An arginine stood at one edge of the binding site on the target, a peflin-like protein from Rhipicephalus, beside a largely helical surface rich in leucine and valine.

Target sequence: MDSRVVEEFIRRVGQRRTHPPIYLRTAALVLEFCTIRGATDCDDLLNMGCQAIQYWASVFQEFDLDRSGFVSNRGLEAALRECGYPVTGDLLACLCGVYSKDGRVFVDVFVKVCAVVGSVCP

The starting design was a 63-residue minibinder: MSARQKILSRLLVVFIRRWSKADDAVERSGPPDAEEIVEREFRKFVRQFKAEYRRKVAEAEQQ

Structure prediction before any mutation:
């Protein structure tokens, strides 16, 4: 992916109200998720990527009621189930071992997890 | 949970562990084209996952 497309995506996400900024690597993975899901040109890719982040951020906010910018491991489980992903105990333990820090999952990490899992789920 | 969902969850555990190691390796290297490397490696892992998922589902559905 052209780095200019990733930078434009970050700029568009930053113009939208209301969630912490995402890191460049997370942005790259979101755009790859969109490509895998059938985005074909730059405008389609950017629009689909922004819509994906809006959706995942809204789900995250359902479980981050005090707007701390993170959820608990149980909050991660609930958010992933809300997105429709098949969360078993083994999968949750794995995700927390990789992505949780001191029992906390930050919004950028949640978006990354959704992009990664969403890219392989049917 | 359906049989397909159980297969998906098991494969996700393997996939997340393998991808996170590759993702960390790319992050530590820090090359100027890190995003392109992430895309290439990620596509490779996604292709491998989907092939294994299809194989496992077909195996399960033949009874």
């Amino acid at each position: 992916m052209d780095s200019r497309v990733v930078e434009e995506f970050i700029r568009r996400v930053g113009q939208r109200r209301t969630h912490p900024p995402i890191y460049l690597r997370t942005a790259a993975l979101v755009l790859e998720f969109c490509t895998i899901r059938g985005a074909t040109d730059c405008d389609d890719l950017l629009n689909m990527g922004c819509q994906a982040i809006q959706y995942w951020a809204s789900v995250f906010q359902e479980f981050d009621l005090d707007r701390s910018g993170f959820v608990s491991n149980r909050g991660l489980e609930a958010a992933l189930r809300e997105c429709g992903y098949p969360v078993t105990g083994d999968l949750l333990a794995c995700l927390c071992g990789v992505y949780s820090k001191d029992g906390r999952v930050f919004v950028d990490v949640f978006v990354k997890v959704c992009a990664v899992v969403g890219s392989v789920c049917p | 949970m359906s049989a397909r969902q159980k297969i998906l969850s098991r494969l996700l555990v393997v996939f997340i562990r393998r991808w996170s190691k590759a993702d960390d390796a790319v992050e530590r290297s820090g090359p100027p084209d890190a995003e392109e490397i992430v895309e290439r490696e990620f596509r490779k892992f996604v292709r491998q996952f989907k092939a294994e998922y299809r194989r496992k589902v077909a195996e399960a559905e033949q009874q």

Two binder helices lay across the site. The first ran from the target's Pro86 and Thr88, past Leu91 and Cys94, to that arginine, Arg25. The second covered Leu29, Glu32, Ile36 and Val120. All structures and binding outcomes here came from prediction, not experiment. Each candidate was built on the best design so far, the parent sequence, and compared with it.

## Candidate 1: L8Y and R17V

With L8Y and R17V in place, the binder was predicted to bind about as well as before. Tyr8 kept the leucine's contacts with the target's Pro86, Cys121 and Pro122 and added Val120, while Val17 nearly lost touch with Cys94. These shifts may have offset each other, and neither mutation was kept.

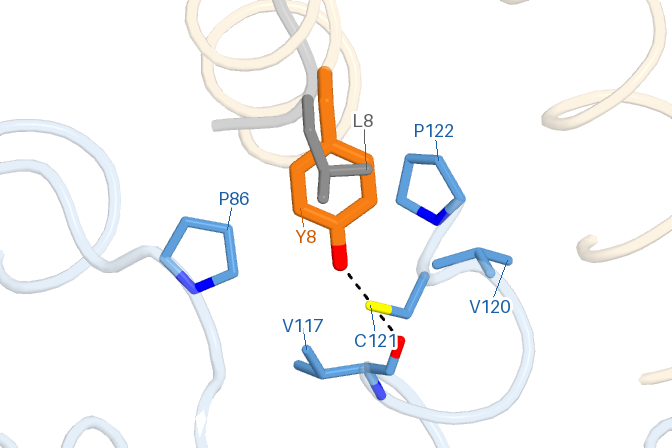
L8Y beside the target's Pro86, Val120, Cys121 and Pro122, with the old side chain gray, the new one orange and target residues blue. In every panel, a dashed line is a polar contact in that particular model; the description keeps to bonds found in a majority of the models.

## Candidate 2: R17E and D23T

R17E with D23T preserved predicted binding. Glu17 still rested on the target's Cys94 despite the reversed charge, and Thr23 gave up the aspartate's salt bridge and backbone hydrogen bond to Arg25. That ion pair seemed dispensable here, but the parent sequence stayed.

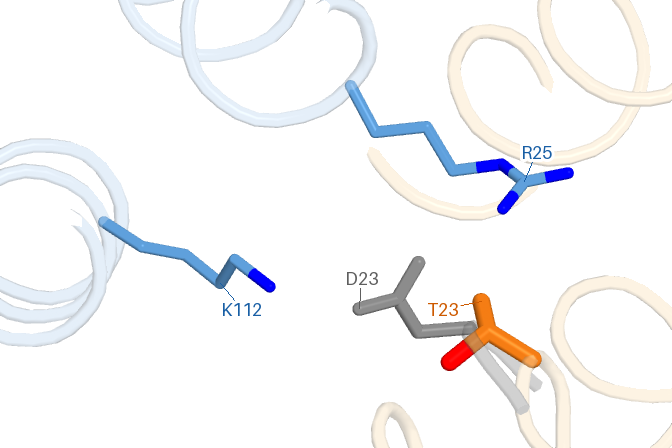
D23T with the target's Arg25 and Lys112.

## Candidate 3: F49W

Against the parent sequence, F49W ranked far lower for predicted binding. Phe49 had lain against the target's Val120, whereas tryptophan made no consistent contact. The larger ring probably could not settle into the same space.

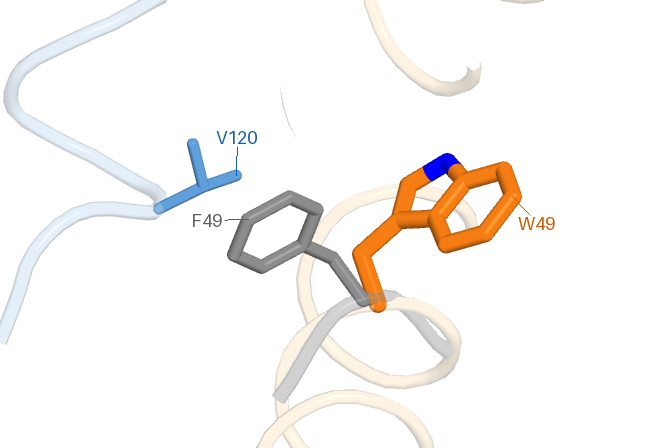
F49W with the target's Val120.

## Candidate 4: L12F and D23N

For L12F with D23N, the result was a large loss in predicted binding, and the binder could not be placed reliably. Leu12 had nestled against the target's Leu91 and Val117. Since Asp23 had already been replaced without evident cost, crowding by Phe12 was the likelier cause, though it was not tested alone.

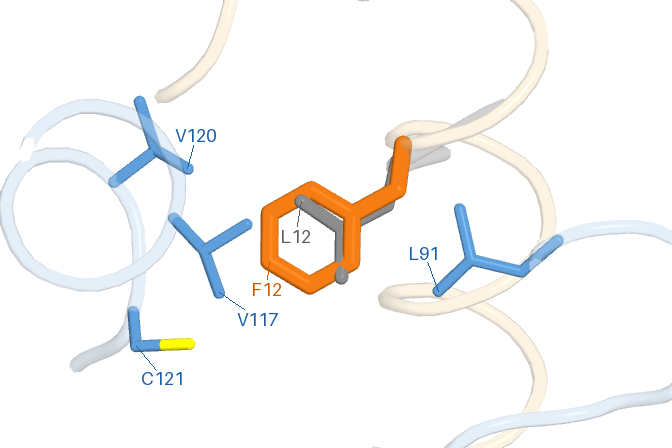
L12F among the target's Leu91, Val117, Val120 and Cys121.

## Candidate 5: S9A and W19F

Carrying S9A and W19F, the binder was expected to bind much as before. Ala9 still touched the target's Thr88 but lost the serine's hydrogen bonds to it and to the Pro86 backbone. Phe19 covered Leu29 and Val116 as tryptophan had, so a smaller ring apparently sufficed. Neither was retained.

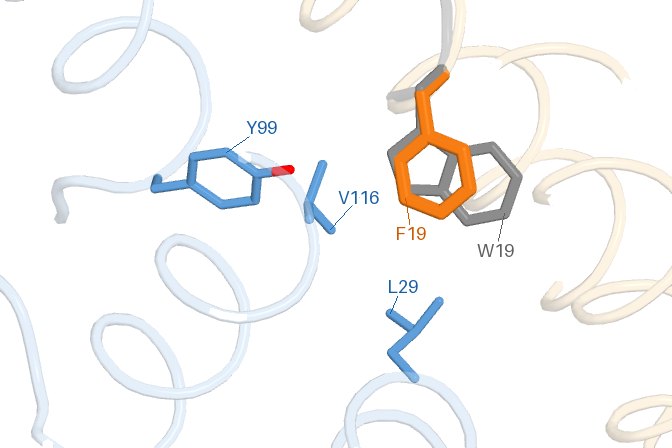
W19F with the target's Leu29, Tyr99 and Val116.

## Candidate 6: E27T

E27T strengthened predicted binding. Glu27 had merely leaned on the target's Arg25, whereas the threonine hydrogen-bonded to it. The binder's Glu35 also gained a salt bridge to Arg25, although Asp23 lost its backbone hydrogen bond. A short hydroxyl side chain seemed to suit the arginine better than an unpaired acid, and E27T entered the parent sequence.

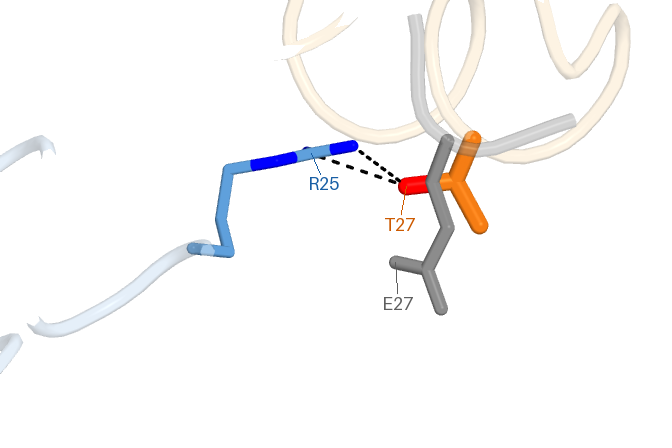
E27T with the target's Arg25.

## Candidate 7: E39D and K50R

The E39D and K50R candidate ranked far below its parent in predicted binding. The shorter Asp39 lost the hydrogen bond to the target's Met1 backbone and the packing on Met1 and Ala28, yet stayed near the like-charged Glu32. Arg50 bonded to the Ser119 backbone but approached the target's positive Arg37. Thr27 and Glu35 also lost their bonds to Arg25, so several causes were plausible.

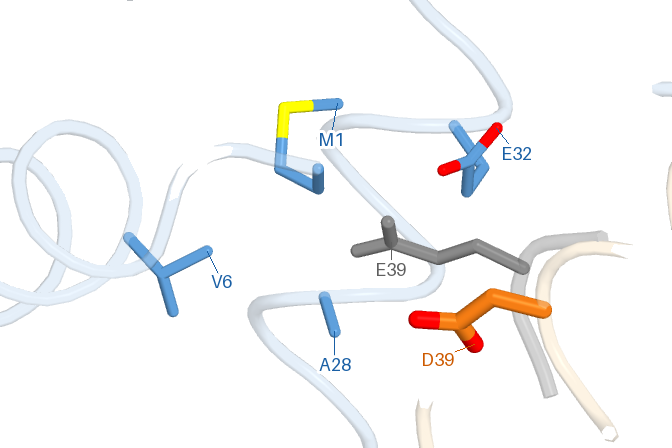
E39D with the target's Met1, Ala28 and Glu32.

## Candidate 8: F15V and V46I

F15V with V46I gave a large drop in modelled binding. Phe15 had covered the target's Val116 and Val120, which valine scarcely reached. Ile46 kept Ile36 and Ser119 but also let go of Val120. Poorer burial of this nonpolar patch offered an explanation, without separating the two mutations.

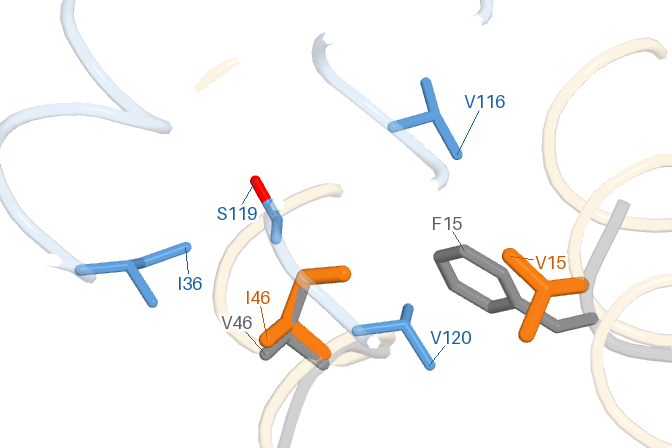
V46I and F15V with the target's Ile36, Val116, Ser119 and Val120.

## Candidate 9: E35V and F49W

With E35V and F49W, the binder was predicted to bind far worse. Val35 kept the target's Leu24 but lost Ala28 and the salt bridge to Arg25. Trp49 did touch Val120 this time, but it had been costly alone, leaving the share due to E35V unclear.

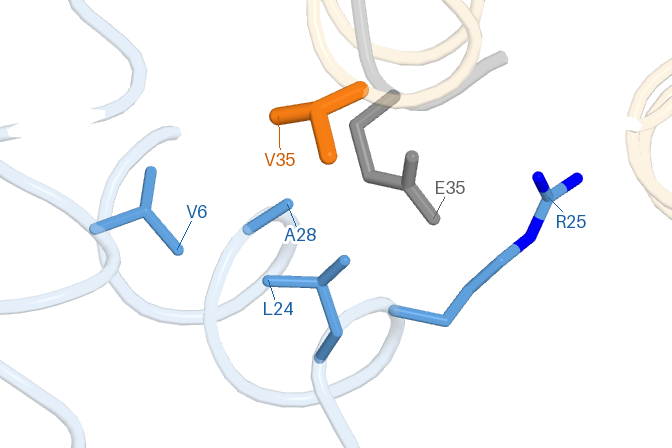
E35V with the target's Leu24, Arg25 and Ala28.

## Candidate 10: W19Y and V38E

W19Y with V38E greatly weakened predicted binding. Tyr19 lost the target's Val116 and only grazed Leu29. Glu38 traded the valine's packing on Arg25 and Leu29 for a salt bridge to Arg25, while the binder's Glu35 lost its own. One ion pair had in effect replaced another, probably at the expense of nonpolar contact.

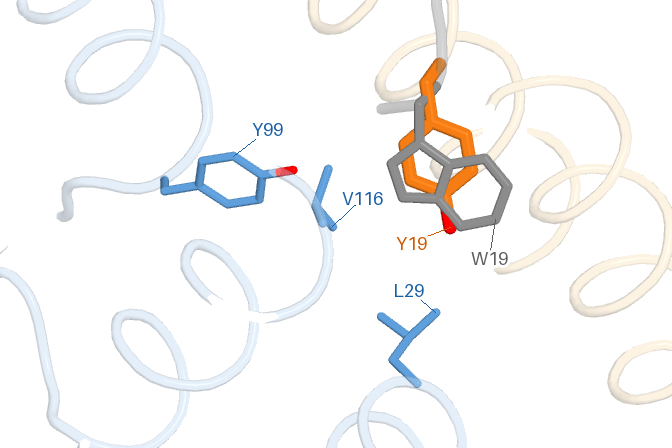
W19Y with the target's Leu29, Tyr99 and Val116.

## Candidate 11: K50W

Set against the parent sequence, K50W ranked far lower for computed binding. Lys50 had only skimmed the target, whereas tryptophan bonded to the Ser119 backbone and lay on Val120, Cys121 and Pro122. However, the binder's Gln5 and Leu8 lost Pro86, and Leu8 lost Cys121. The bulky ring may have gained its contacts by displacing the first helix.

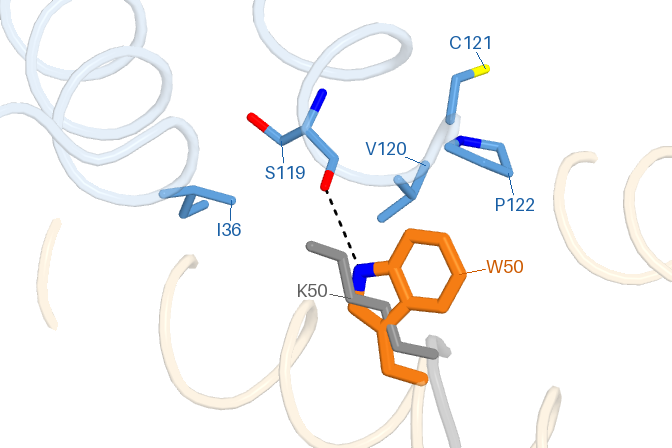
K50W with the target's Ser119, Val120, Cys121 and Pro122.

## Candidate 12: S9M and F49V

S9M with F49V produced a loss in predicted binding. Met9 reached the target's Leu91 but gave up the hydrogen bond to Thr88, and Val49 still touched Val120. The binder's Leu8 slipped off Pro86 and Pro122. As alanine had been tolerated at position 9, methionine's bulk or the missing ring at 49 seemed likelier causes than the lost bond.

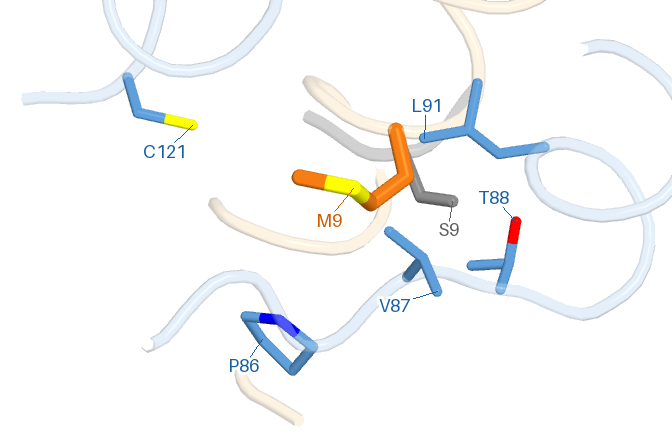
S9M with the target's Pro86, Thr88 and Leu91.

## Candidate 13: L12E and F49L

With L12E and F49L, the binder was expected to bind far worse, and no trustworthy binding arrangement emerged. Burying a carboxylate against the target's Leu91 and Val117 would presumably be expensive, though removing the ring from Val120 could also have contributed.

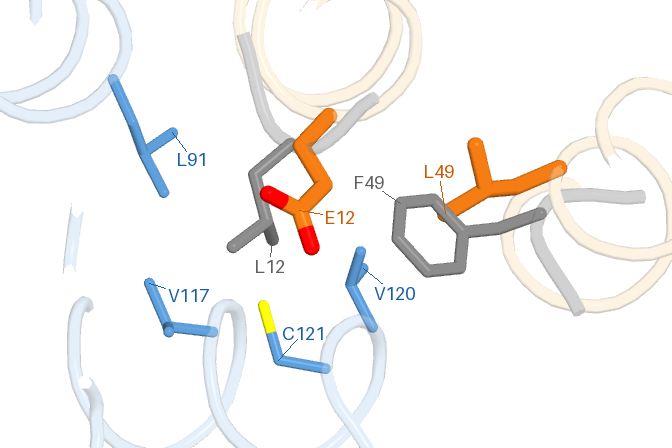
L12E and F49L with the target's Leu91, Val117, Val120 and Cys121.

## Candidate 14: L8H and I16V

L8H with I16V improved predicted binding. His8 gave up the leucine's packing on the target's Pro86 and Pro122, kept Cys121 and hydrogen-bonded to the Val120 backbone. Val16 stayed on Leu95 and exchanged Cys94 for Leu91. Further along, the binder's Ser20 and Asp23 reached Tyr99, suggesting that the helix had settled differently. Credit could not be divided, and both mutations joined the parent sequence.

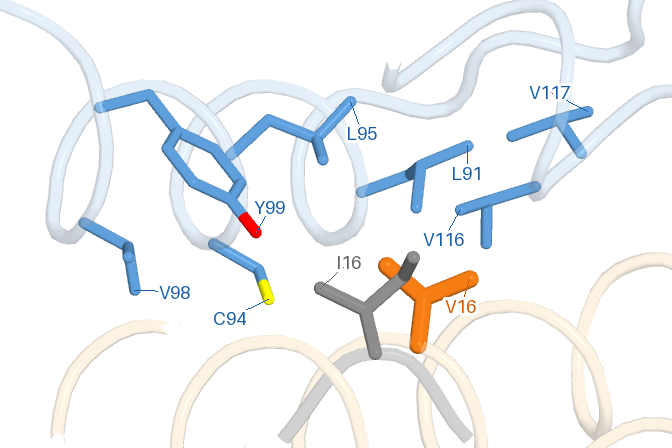
I16V with the target's Leu91, Cys94, Leu95 and Tyr99.

## Candidate 15: F42M and F49G

The F42M and F49G candidate ranked far lower for predicted binding, and its position on the target was uncertain. Phe42 had spanned the target's Leu29, Glu32, Ile36, Val116 and Ser119, while Phe49 had covered Val120. Losing both rings probably removed too much packing, and glycine may also have destabilized the helix.

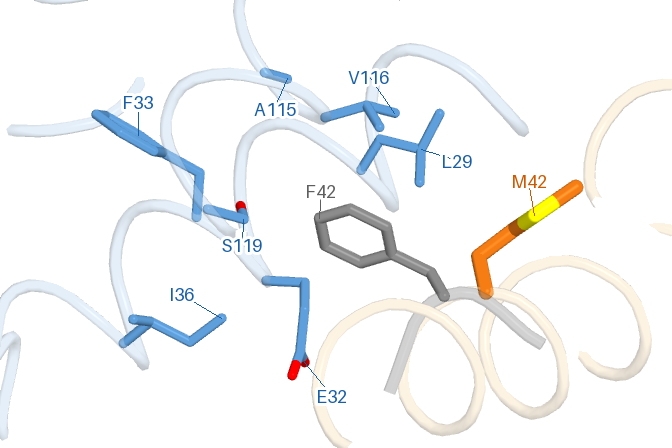
F42M among the target's Leu29, Glu32, Ile36, Val116 and Ser119.

## Candidate 16: F42E

For F42E alone, the result was lower predicted binding. Glutamate kept much of the ring's contact and hydrogen-bonded to the target's Ser119, but lost Ile36. The new bond apparently did not repay placing a charge in a mostly nonpolar hollow beside the target's Glu32.

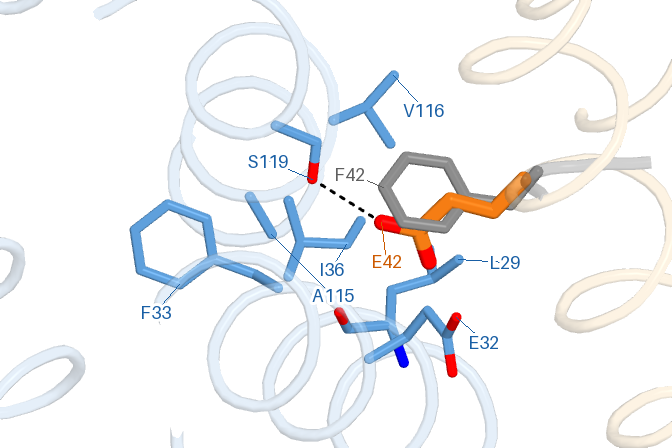
F42E among the target's Leu29, Glu32, Ile36, Val116 and Ser119.

## Candidate 17: T27E and E35V

With T27E and E35V, the binder was predicted to bind worse. Restoring Glu27 removed the hydrogen bond to the target's Arg25, and Val35 left that arginine for Ser3 and Val6 while keeping Leu24. A looser hold on Arg25 fitted the earlier gain from Thr27, although either mutation could have contributed.

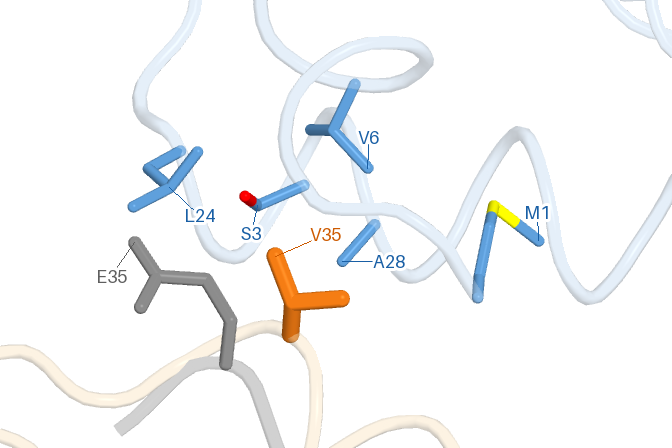
E35V with the target's Ser3, Val6 and Leu24, the old binder overlaid on the new pose.

## Candidate 18: V46L

V46L left predicted binding about unchanged and was not kept. Leucine stayed on the target's Ile36 and exchanged Val120 for Ser119. That tolerance hinted that F15V had been the costlier half of candidate 8, though leucine and isoleucine differ in shape.

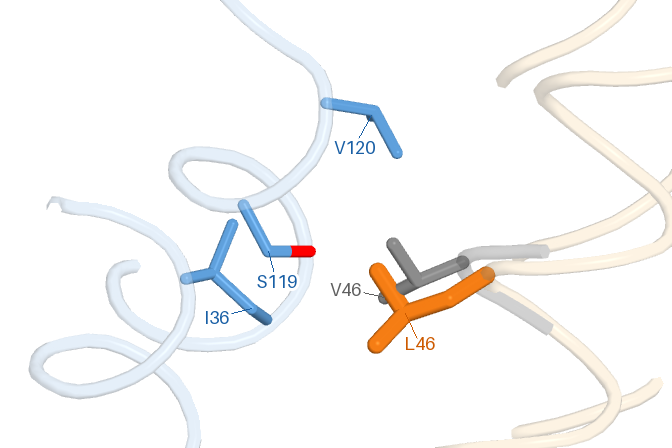
V46L with the target's Ile36, Ser119 and Val120.

## Candidate 19: V26I and V38Q

Compared with the parent sequence, V26I with V38Q ranked higher for predicted binding. Ile26 packed against the target's Arg25, which valine had only brushed. Gln38 retained the packing on Arg25 and Leu29 and added hydrogen bonds to the arginine and its backbone. Unlike Glu38 earlier, it gained polar contacts without surrendering nonpolar ones, which may have helped. Both mutations were kept, their separate effects unresolved.

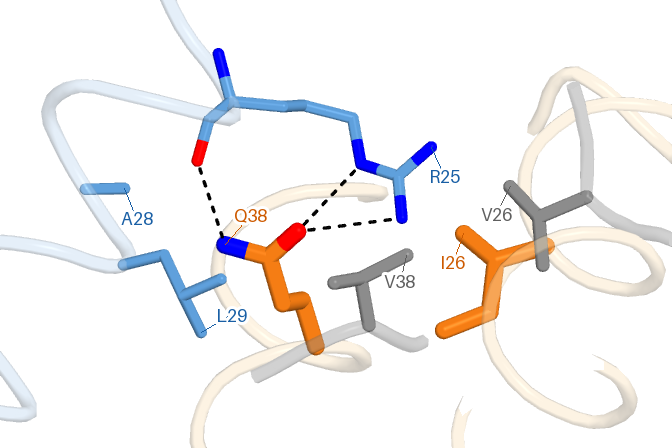
V38Q and V26I with the target's Arg25, Ala28 and Leu29.

## What the predictions favored

The best design was candidate 19, carrying L8H, I16V, V26I, E27T and V38Q. It had a confidently modelled interface and ranked far above the start in predicted binding.

Final sequence: MSARQKIHSRLLVVFVRRWSKADDAITRSGPPDAEEIQEREFRKFVRQFKAEYRRKVAEAEQQ

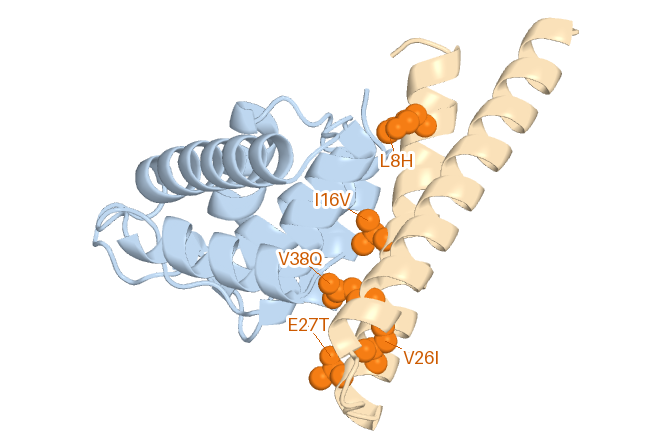
The final complex, with the target pale blue, the binder pale orange and side chains differing from the start as orange spheres.

The predictions favored a closely fitted nonpolar core: binder Leu12 on the target's Leu91 and Val117, Phe15 on Val116 and Val120, Phe42 between Leu29 and Ile36, and Phe49 on Val120. Evidence was most direct for positions 42 and 49, which were mutated alone. Position 19 accepted tryptophan or phenylalanine, position 46 valine or leucine, and positions 9, 17 and 23 tolerated some change.

At the edges, they favored neutral hydrogen-bonding side chains. Thr27 and Gln38 engaged the target's Arg25, with Ile26 and Glu35 packed alongside, while His8, introduced with Val16, reached the Val120 backbone. They disfavored acids in the core, tryptophan at 49 or 50, and pairs of mutations that shrank a core phenylalanine or shortened Glu39. New contacts were a poor guide when they came at the cost of existing packing.